# Reading a nanobody interface on ribonuclease VapC

The binder, a nanobody, covers a largely helical surface of ribonuclease VapC, where leucines and aromatic rings lie among charged side chains. All structures and binding changes here are computed, not measured in a lab.

Target sequence: MGEGFLIDTNILIYYLADAMPEEELPKVEEILRKSFNVSIITKIEFLGWKGHTLEGFEKSKELISFAHVIPLTDEIADIAIELRRKVKVKLPDAVIAATALRHNLTLVTKNVKDFEKIEGLRIYNPFEKVDKRC

Starting nanobody: EVQLQASGGGLVQPGGSLRLSCAASGITGRLFSMSWYRQAPGKQREVVATISIFGFIKYQDSVEGRFTISRDMAKNTVYLQMNSLKPEDTAVYFCNAELYFGPESDYWGQGTQVTVSS

Co-folded model of the target and the binder:
């Protein structure tokens, strides 16, 4: 495990679209190189996007093959159950947060509002200065 | 237009070393990977080493420990350091670049000959 990060779906999409803030790009690339961990939810969301071309889907499959895909274990499910009993959080996000908590990983995500009320969860948002979501 | 320029091949004795380089120009968009392939006479082209978009590296089993792939992202250049060369490494070596997006996502350089003989 060591120092580690869990990558959310939107970060992958923004990186591949060359839409990351330029000043944060070196840090994001180091994270992706050193700590490419994803939840099984992220694999499903990324590969299950209906907008992929056939070529894009095949490249996305190869990209995910480089990741450590963390399965939804009973331990992670128990954490996700506890989270959904404590705070209003959608099931996919609860599983992602539980995965990060179980493995002591920092969640890399643009969607801070969805995760900010989760106790003990560390978050890195590469879009902090440019995030315009309200 | 994307162009790949490979260089550094040559003739070397067994146990020797060579360093290949491949510079990419005209790249638009996000590179998915850069790779070295080789093709011996009468054989199919095979992947030797790949360095991916996130810096993950993969080697063919027969070269792991002897060859090292690296890149300079500022120059869009990939290198292959080949040590402890064997006669079975003799081949034309090609570099390849693959873009993540776009209808033409797979580009090849000219080959460079590597010959290992006593």

Numbering is sequential along each chain rather than following an antibody scheme. Each step mutates the reference, the best nanobody so far, which is initially the starting design.

## Step 1: Ile53Met and Gly55Ser

In the binder's CDR2 loop, Ile53 rests against target Tyr15, while Gly55 has no lasting contact. Would Ile53Met with Gly55Ser strengthen the grip?

Prediction: No, the modelled grip weakens.

The variant cannot be placed reliably on the target, so its contacts are unknown. Methionine is more flexible than branched isoleucine and may fit the tyrosine less snugly, though serine could also disturb the loop.

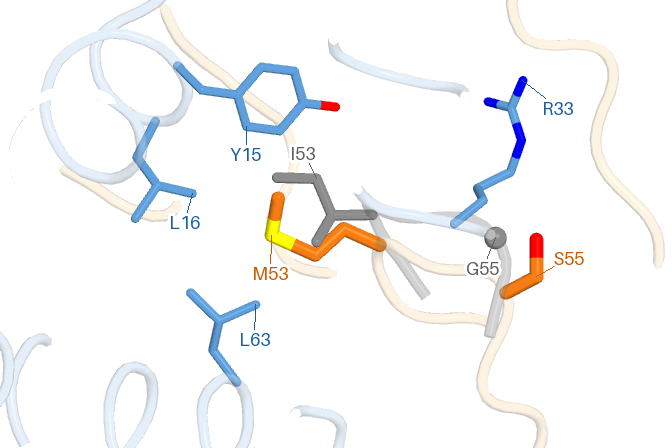
Ile53Met and Gly55Ser near target Tyr15, Leu16, Arg33 and Leu63, with old side chains gray, new ones orange and target residues blue. The close-ups each come from a single predicted structure, whose polar contacts are dashed; the text counts only contacts that most of the models share.

## Step 2: Phe54Tyr and Phe101Leu

Phe54 in CDR2 nestles among target Tyr15, Leu32, Phe36 and Leu63. Phe101 in CDR3 meets target Leu16 and Ala17. Is Phe54Tyr with Phe101Leu an upgrade?

Prediction: No, it is an expected downgrade for binding.

No dependable pose emerges. Tyrosine's hydroxyl may lack a partner in that greasy pocket, and leucine gives up a flat ring.

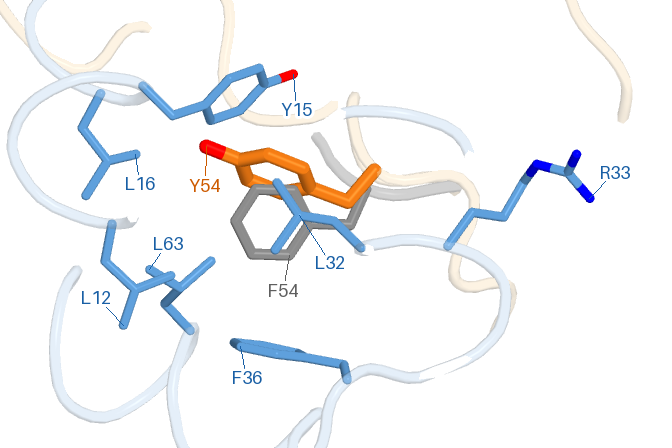
Phe54Tyr, laid onto the earlier pose, among target Tyr15, Leu32, Phe36 and Leu63.

## Step 3: Phe54Gln and Ser105Val

Phe54 occupies the target's hydrophobic pocket, and Ser105 in CDR3 hydrogen-bonds to target Glu55 and Lys59. Does the Phe54Gln, Ser105Val variant bind more tightly than the reference?

Prediction: No, it is predicted to bind less tightly.

Its position is uncertain. Both changes look mismatched: an amide faces nonpolar neighbours, and valine has no hydroxyl to offer the charged pair.

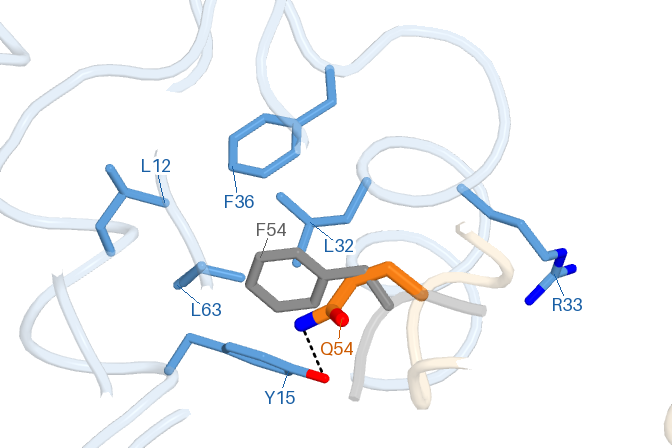
Phe54Gln among target Tyr15, Leu32, Phe36 and Leu63.

## Step 4: Arg30Gln and Tyr100Asn

Arg30 in CDR1 lies against target Tyr15 and forms salt bridges with Asp18 and Glu29. Tyr100 in CDR3 touches target Leu16 and Lys59 and hydrogen-bonds to Ser60. Should Arg30Gln with Tyr100Asn go into affinity maturation?

Prediction: No; the pair is expected to undermine binding.

The complex is too uncertain to read. Losing either the positive charge or the tyrosine's broad face could account for the decline.

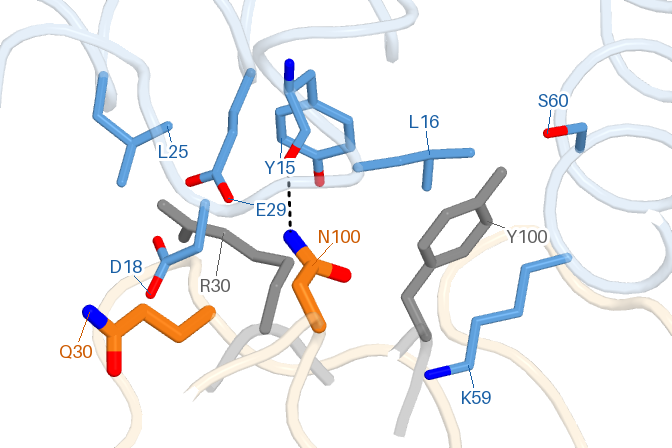
Arg30Gln and Tyr100Asn near target Tyr15, Asp18, Glu29, Lys59 and Ser60.

## Step 5: Ile53Thr and Pro103Asn

Ile53 leans on target Tyr15, while Pro103 in CDR3 makes no consistent contact. Does Ile53Thr with Pro103Asn make the binder stickier?

Prediction: No, it is modelled as less sticky.

There is no trustworthy pose. Threonine keeps the branching but offers less nonpolar surface, and removing proline may loosen CDR3.

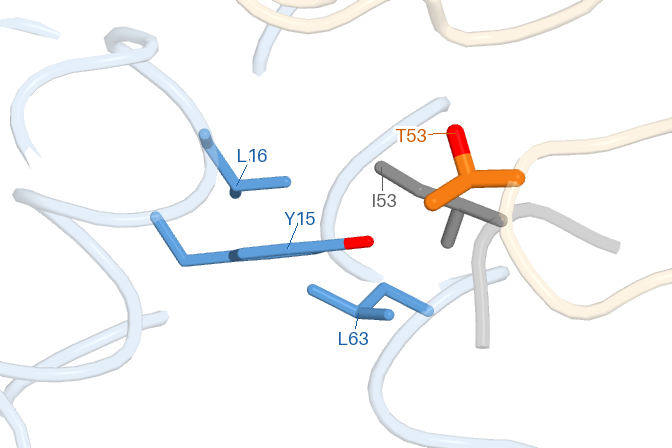
Ile53Thr beside target Tyr15, Leu16 and Leu63.

## Step 6: Tyr100Val and Phe101His

These adjacent CDR3 rings both touch target Leu16, with Tyr100 also reaching target Lys59 and Ser60. Would Tyr100Val with Phe101His strengthen the grip?

Prediction: No, the computed grip is weaker.

The binder finds no convincing placement. Valine is short and lacks a hydroxyl for target Ser60, while histidine may be too polar a partner for the leucine.

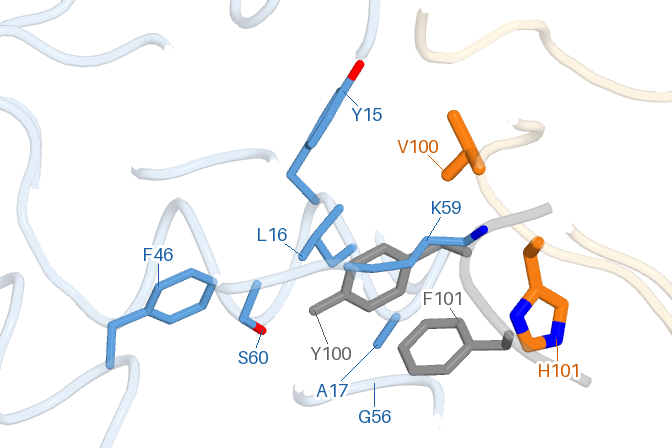
Tyr100Val and Phe101His near target Leu16, Ala17, Lys59 and Ser60.

## Step 7: Phe32Ser and Gly102Pro

Phe32 in CDR1 lies across target Lys59, Glu62 and Leu63. Gly102 in CDR3 has no persistent partner. Is Phe32Ser with Gly102Pro an upgrade?

Prediction: No, it is a downgrade in predicted binding.

The pose is unresolved. Even charged side chains have nonpolar stems that a ring can cover, and serine is probably too small to do so. Proline may also bend CDR3 unfavorably.

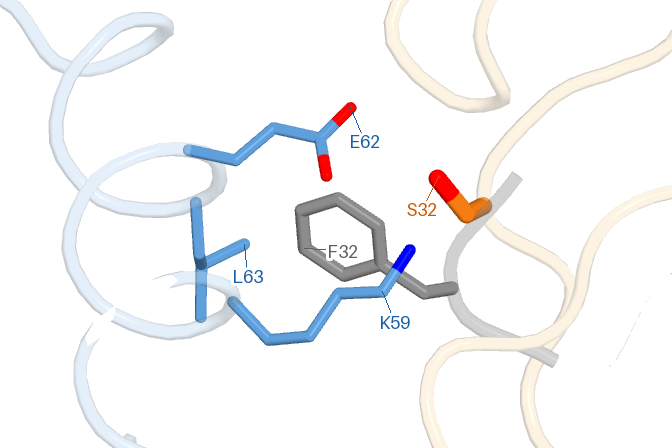
Phe32Ser beside target Lys59, Glu62 and Leu63.

## Step 8: Ser52Tyr and Phe54Asp

Ser52 in CDR2 touches target Phe66, and Phe54 sits in the hydrophobic pocket. Does the Ser52Tyr, Phe54Asp variant bind more tightly?

Prediction: No, it is expected to bind less tightly.

No reliable complex forms in the calculation. Burying aspartate's charge would be costly, which could mask any effect of the tyrosine.

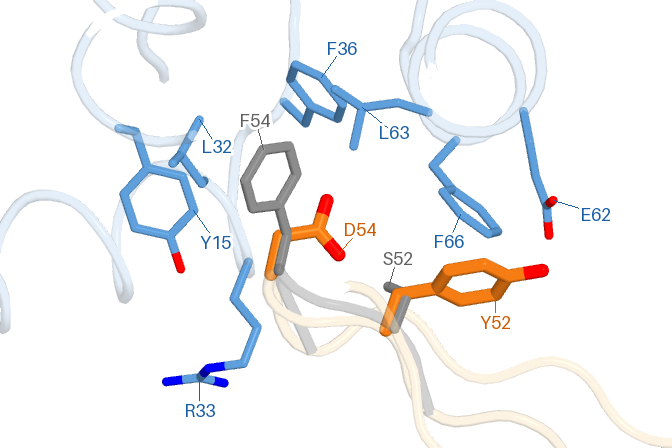
Ser52Tyr and Phe54Asp, laid onto the earlier pose, near target Tyr15, Phe36, Leu63 and Phe66.

## Step 9: Phe32Lys and Tyr100Gln

Binder Phe32 and Tyr100 both rest against target Lys59. Should Phe32Lys with Tyr100Gln go into affinity maturation?

Prediction: No; modelled binding suffers.

The placement is doubtful. Both rings are gone, and the new lysine may be repelled by target Lys59 despite having Glu62 nearby.

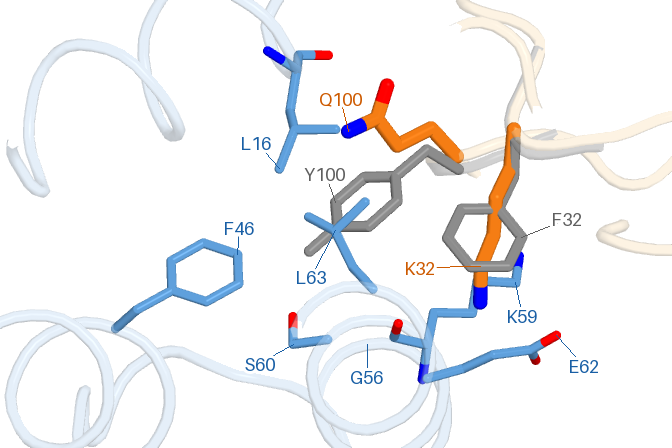
Phe32Lys and Tyr100Gln, laid onto the earlier pose, near target Leu16, Lys59, Ser60 and Glu62.

## Step 10: Arg30Lys and Phe101Tyr

Arg30 engages target Tyr15, Asp18 and Glu29, while Phe101 touches target Leu16 and Ala17. Does Arg30Lys with Phe101Tyr make the binder stickier?

Prediction: Yes, it is predicted to be stickier, and it becomes the reference.

Lys30 keeps target Tyr15 and the Asp18 salt bridge but not Glu29. Tyr101 keeps target Leu16 but not Ala17. Charge and ring both survive, which may explain why the changes are tolerated, but the contacts do not explain the gain.

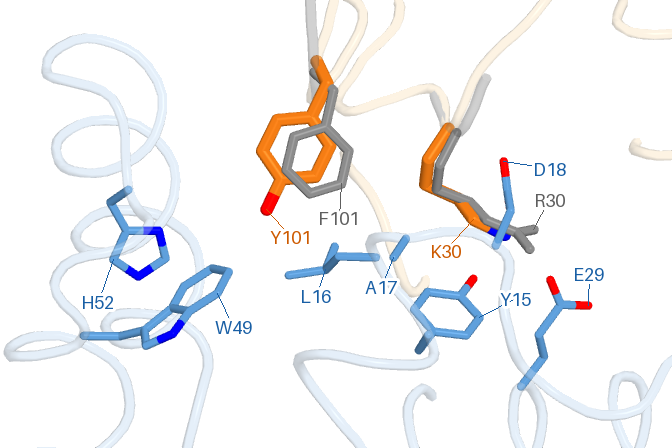
Arg30Lys and Phe101Tyr near target Tyr15, Leu16, Ala17, Asp18 and Glu29.

## Step 11: Ser52Phe and Gly55Asp

Ser52 meets target Phe66, while Gly55 has no steady partner. Would Ser52Phe with Gly55Asp strengthen the grip?

Prediction: Yes, the modelled grip is much stronger. This is the new reference.

Phe52 covers target Glu62 as well as Phe66, and Asp55 forms a salt bridge with target Arg33. Binder Phe54 now also touches that arginine, while binder Lys58 pairs with target Glu62 and leans on Phe66. Broader packing and complementary charges probably help, though neither mutation is tested alone.

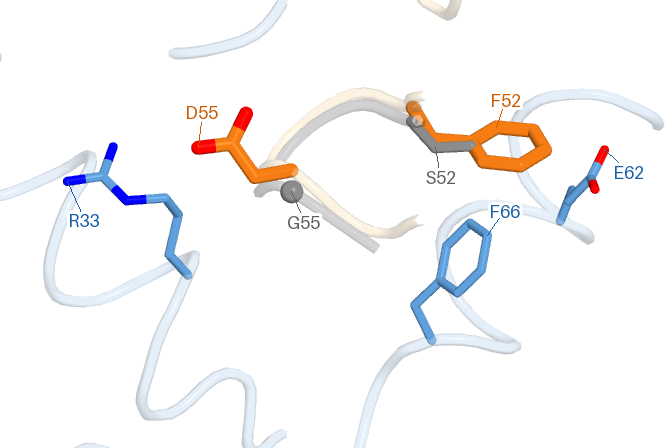
Ser52Phe and Gly55Asp with target Arg33, Glu62 and Phe66.

## Step 12: Phe54Glu and Asp55Tyr

Phe54 fills the pocket, and both it and Asp55 contact target Arg33. Is Phe54Glu with Asp55Tyr an upgrade?

Prediction: No, it is a large downgrade in computed binding.

Glu54 loses the pocket contacts and sits near the like charge of target Glu29. Tyr55 touches target Arg33 and hydrogen-bonds to its backbone, but the salt bridge is gone. Binder Glu98 also approaches target Glu55. Lost packing and charge repulsion likely outweigh the new contacts.

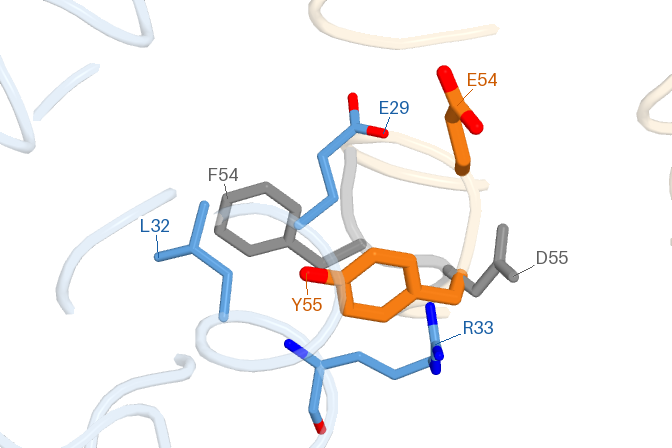
Phe54Glu and Asp55Tyr near target Glu29, Leu32 and Arg33, with the old binder laid onto the new pose.

## Step 13: Gly29Phe and Phe56Leu

Gly29 in CDR1 grazes target Asp18, and Phe56 in CDR2 spans target Phe36 and Phe66. Does the Gly29Phe, Phe56Leu variant bind more tightly?

Prediction: No, it is predicted to bind far less tightly.

Phe29 finds no stable partner, and Leu56 retains only target Phe66. The binder shifts: despite some new contacts, its Lys30 leaves target Tyr15, its Phe32 leaves target Lys59 and Glu62, and its Asp106 nears target Glu55. Either added bulk or the missing ring could unseat it.

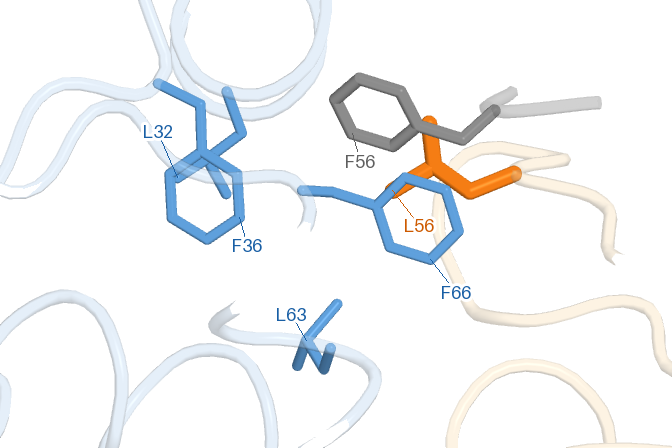
Phe56Leu near target Leu32, Phe36, Leu63 and Phe66.

## Step 14: Lys58Leu and Leu99Gln

Lys58 in CDR2 pairs with target Glu62 and touches Phe66. Leu99 in CDR3 makes a backbone hydrogen bond with target Lys59. Should Lys58Leu with Leu99Gln go into affinity maturation?

Prediction: No; the pair is expected to erode binding.

Gln99 preserves the backbone bond, but Leu58 loses both partners, and binder Phe54 slips from target Arg33. The missing salt bridge is a plausible cause.

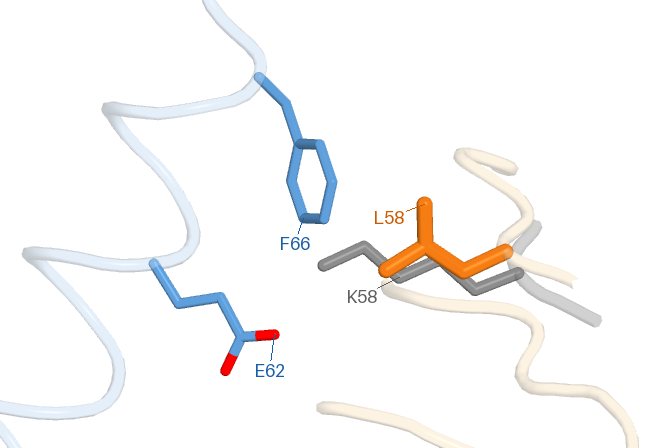
Lys58Leu beside target Glu62 and Phe66.

## Step 15: Lys30Arg and Phe52Ser

Lys30 contacts target Tyr15 and Asp18, while Phe52 covers target Glu62 and Phe66. Does restoring the starting residues with Lys30Arg and Phe52Ser make the binder stickier?

Prediction: No, it is modelled as much less sticky.

Arg30 regains target Glu29, touches Leu16 and hydrogen-bonds to the Tyr15 backbone. Ser52 keeps only target Phe66. Elsewhere, binder Lys58 loses target Glu62, Phe56 loses target Phe36, and Phe32 loses target Lys59. This suggests that Phe52 supports its neighbours, although the arginine may share the blame.

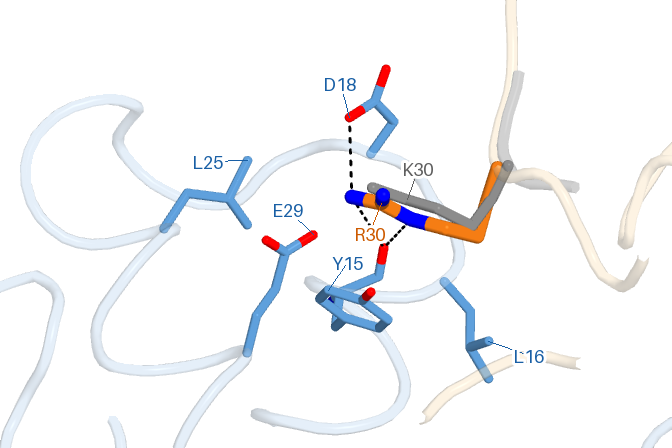
Lys30Arg near target Tyr15, Leu16, Asp18 and Glu29.

## Step 16: Glu98Gln and Ser105Thr

In the reference's CDR3, Glu98 only brushes target Lys59, and Ser105 only skims target Glu55 and Lys59. Would Glu98Gln with Ser105Thr strengthen the grip?

Prediction: Yes, the computed grip strengthens, and both mutations are kept.

Gln98 settles against target Lys59, Thr105 touches and hydrogen-bonds to target Glu55, and binder Lys30 reaches target Leu16. Glutamine may ease repulsion from that glutamate, while threonine's methyl may steady the hydroxyl.

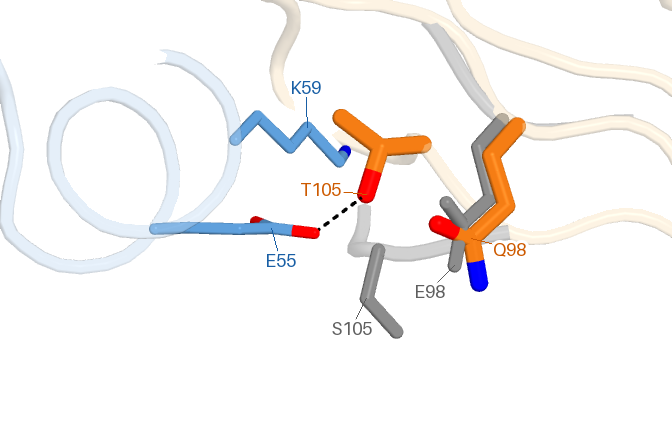
Glu98Gln and Ser105Thr with target Glu55 and Lys59.

## The resulting nanobody

The best design comes from step 16 and carries Arg30Lys, Ser52Phe, Gly55Asp, Glu98Gln, Phe101Tyr and Ser105Thr. Its interface is modelled with confidence, and its predicted binding is far better than that of the start.

Final sequence: EVQLQASGGGLVQPGGSLRLSCAASGITGKLFSMSWYRQAPGKQREVVATIFIFDFIKYQDSVEGRFTISRDMAKNTVYLQMNSLKPEDTAVYFCNAQLYYGPETDYWGQGTQVTVSS

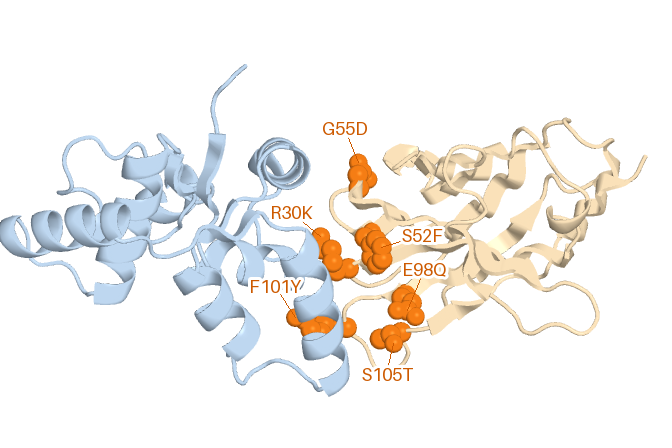
The whole final complex, with the target pale blue, the binder pale orange and side chains that differ from the start as orange spheres.

## What this target wants

Because the mutations come in pairs, single-position preferences are inferences. The predictions favor an aromatic core: binder Phe54 in the pocket of target Tyr15, Leu32, Phe36 and Leu63, Phe52 and Phe56 against target Phe66, and Phe32 and Tyr100 against target Lys59. Nonpolar Ile53 suits target Tyr15.

Around that core they favor matched charges, with binder Lys30 facing target Asp18, Asp55 facing target Arg33, and Lys58 facing target Glu62. Neutral, polar Gln98 and Thr105 suit the target's Glu55 and Lys59.

They disfavor polar or charged replacements for binder Phe54, swapping the core rings for nonaromatic side chains, removing the salt bridges, and placing acids near target Glu29 or Glu55.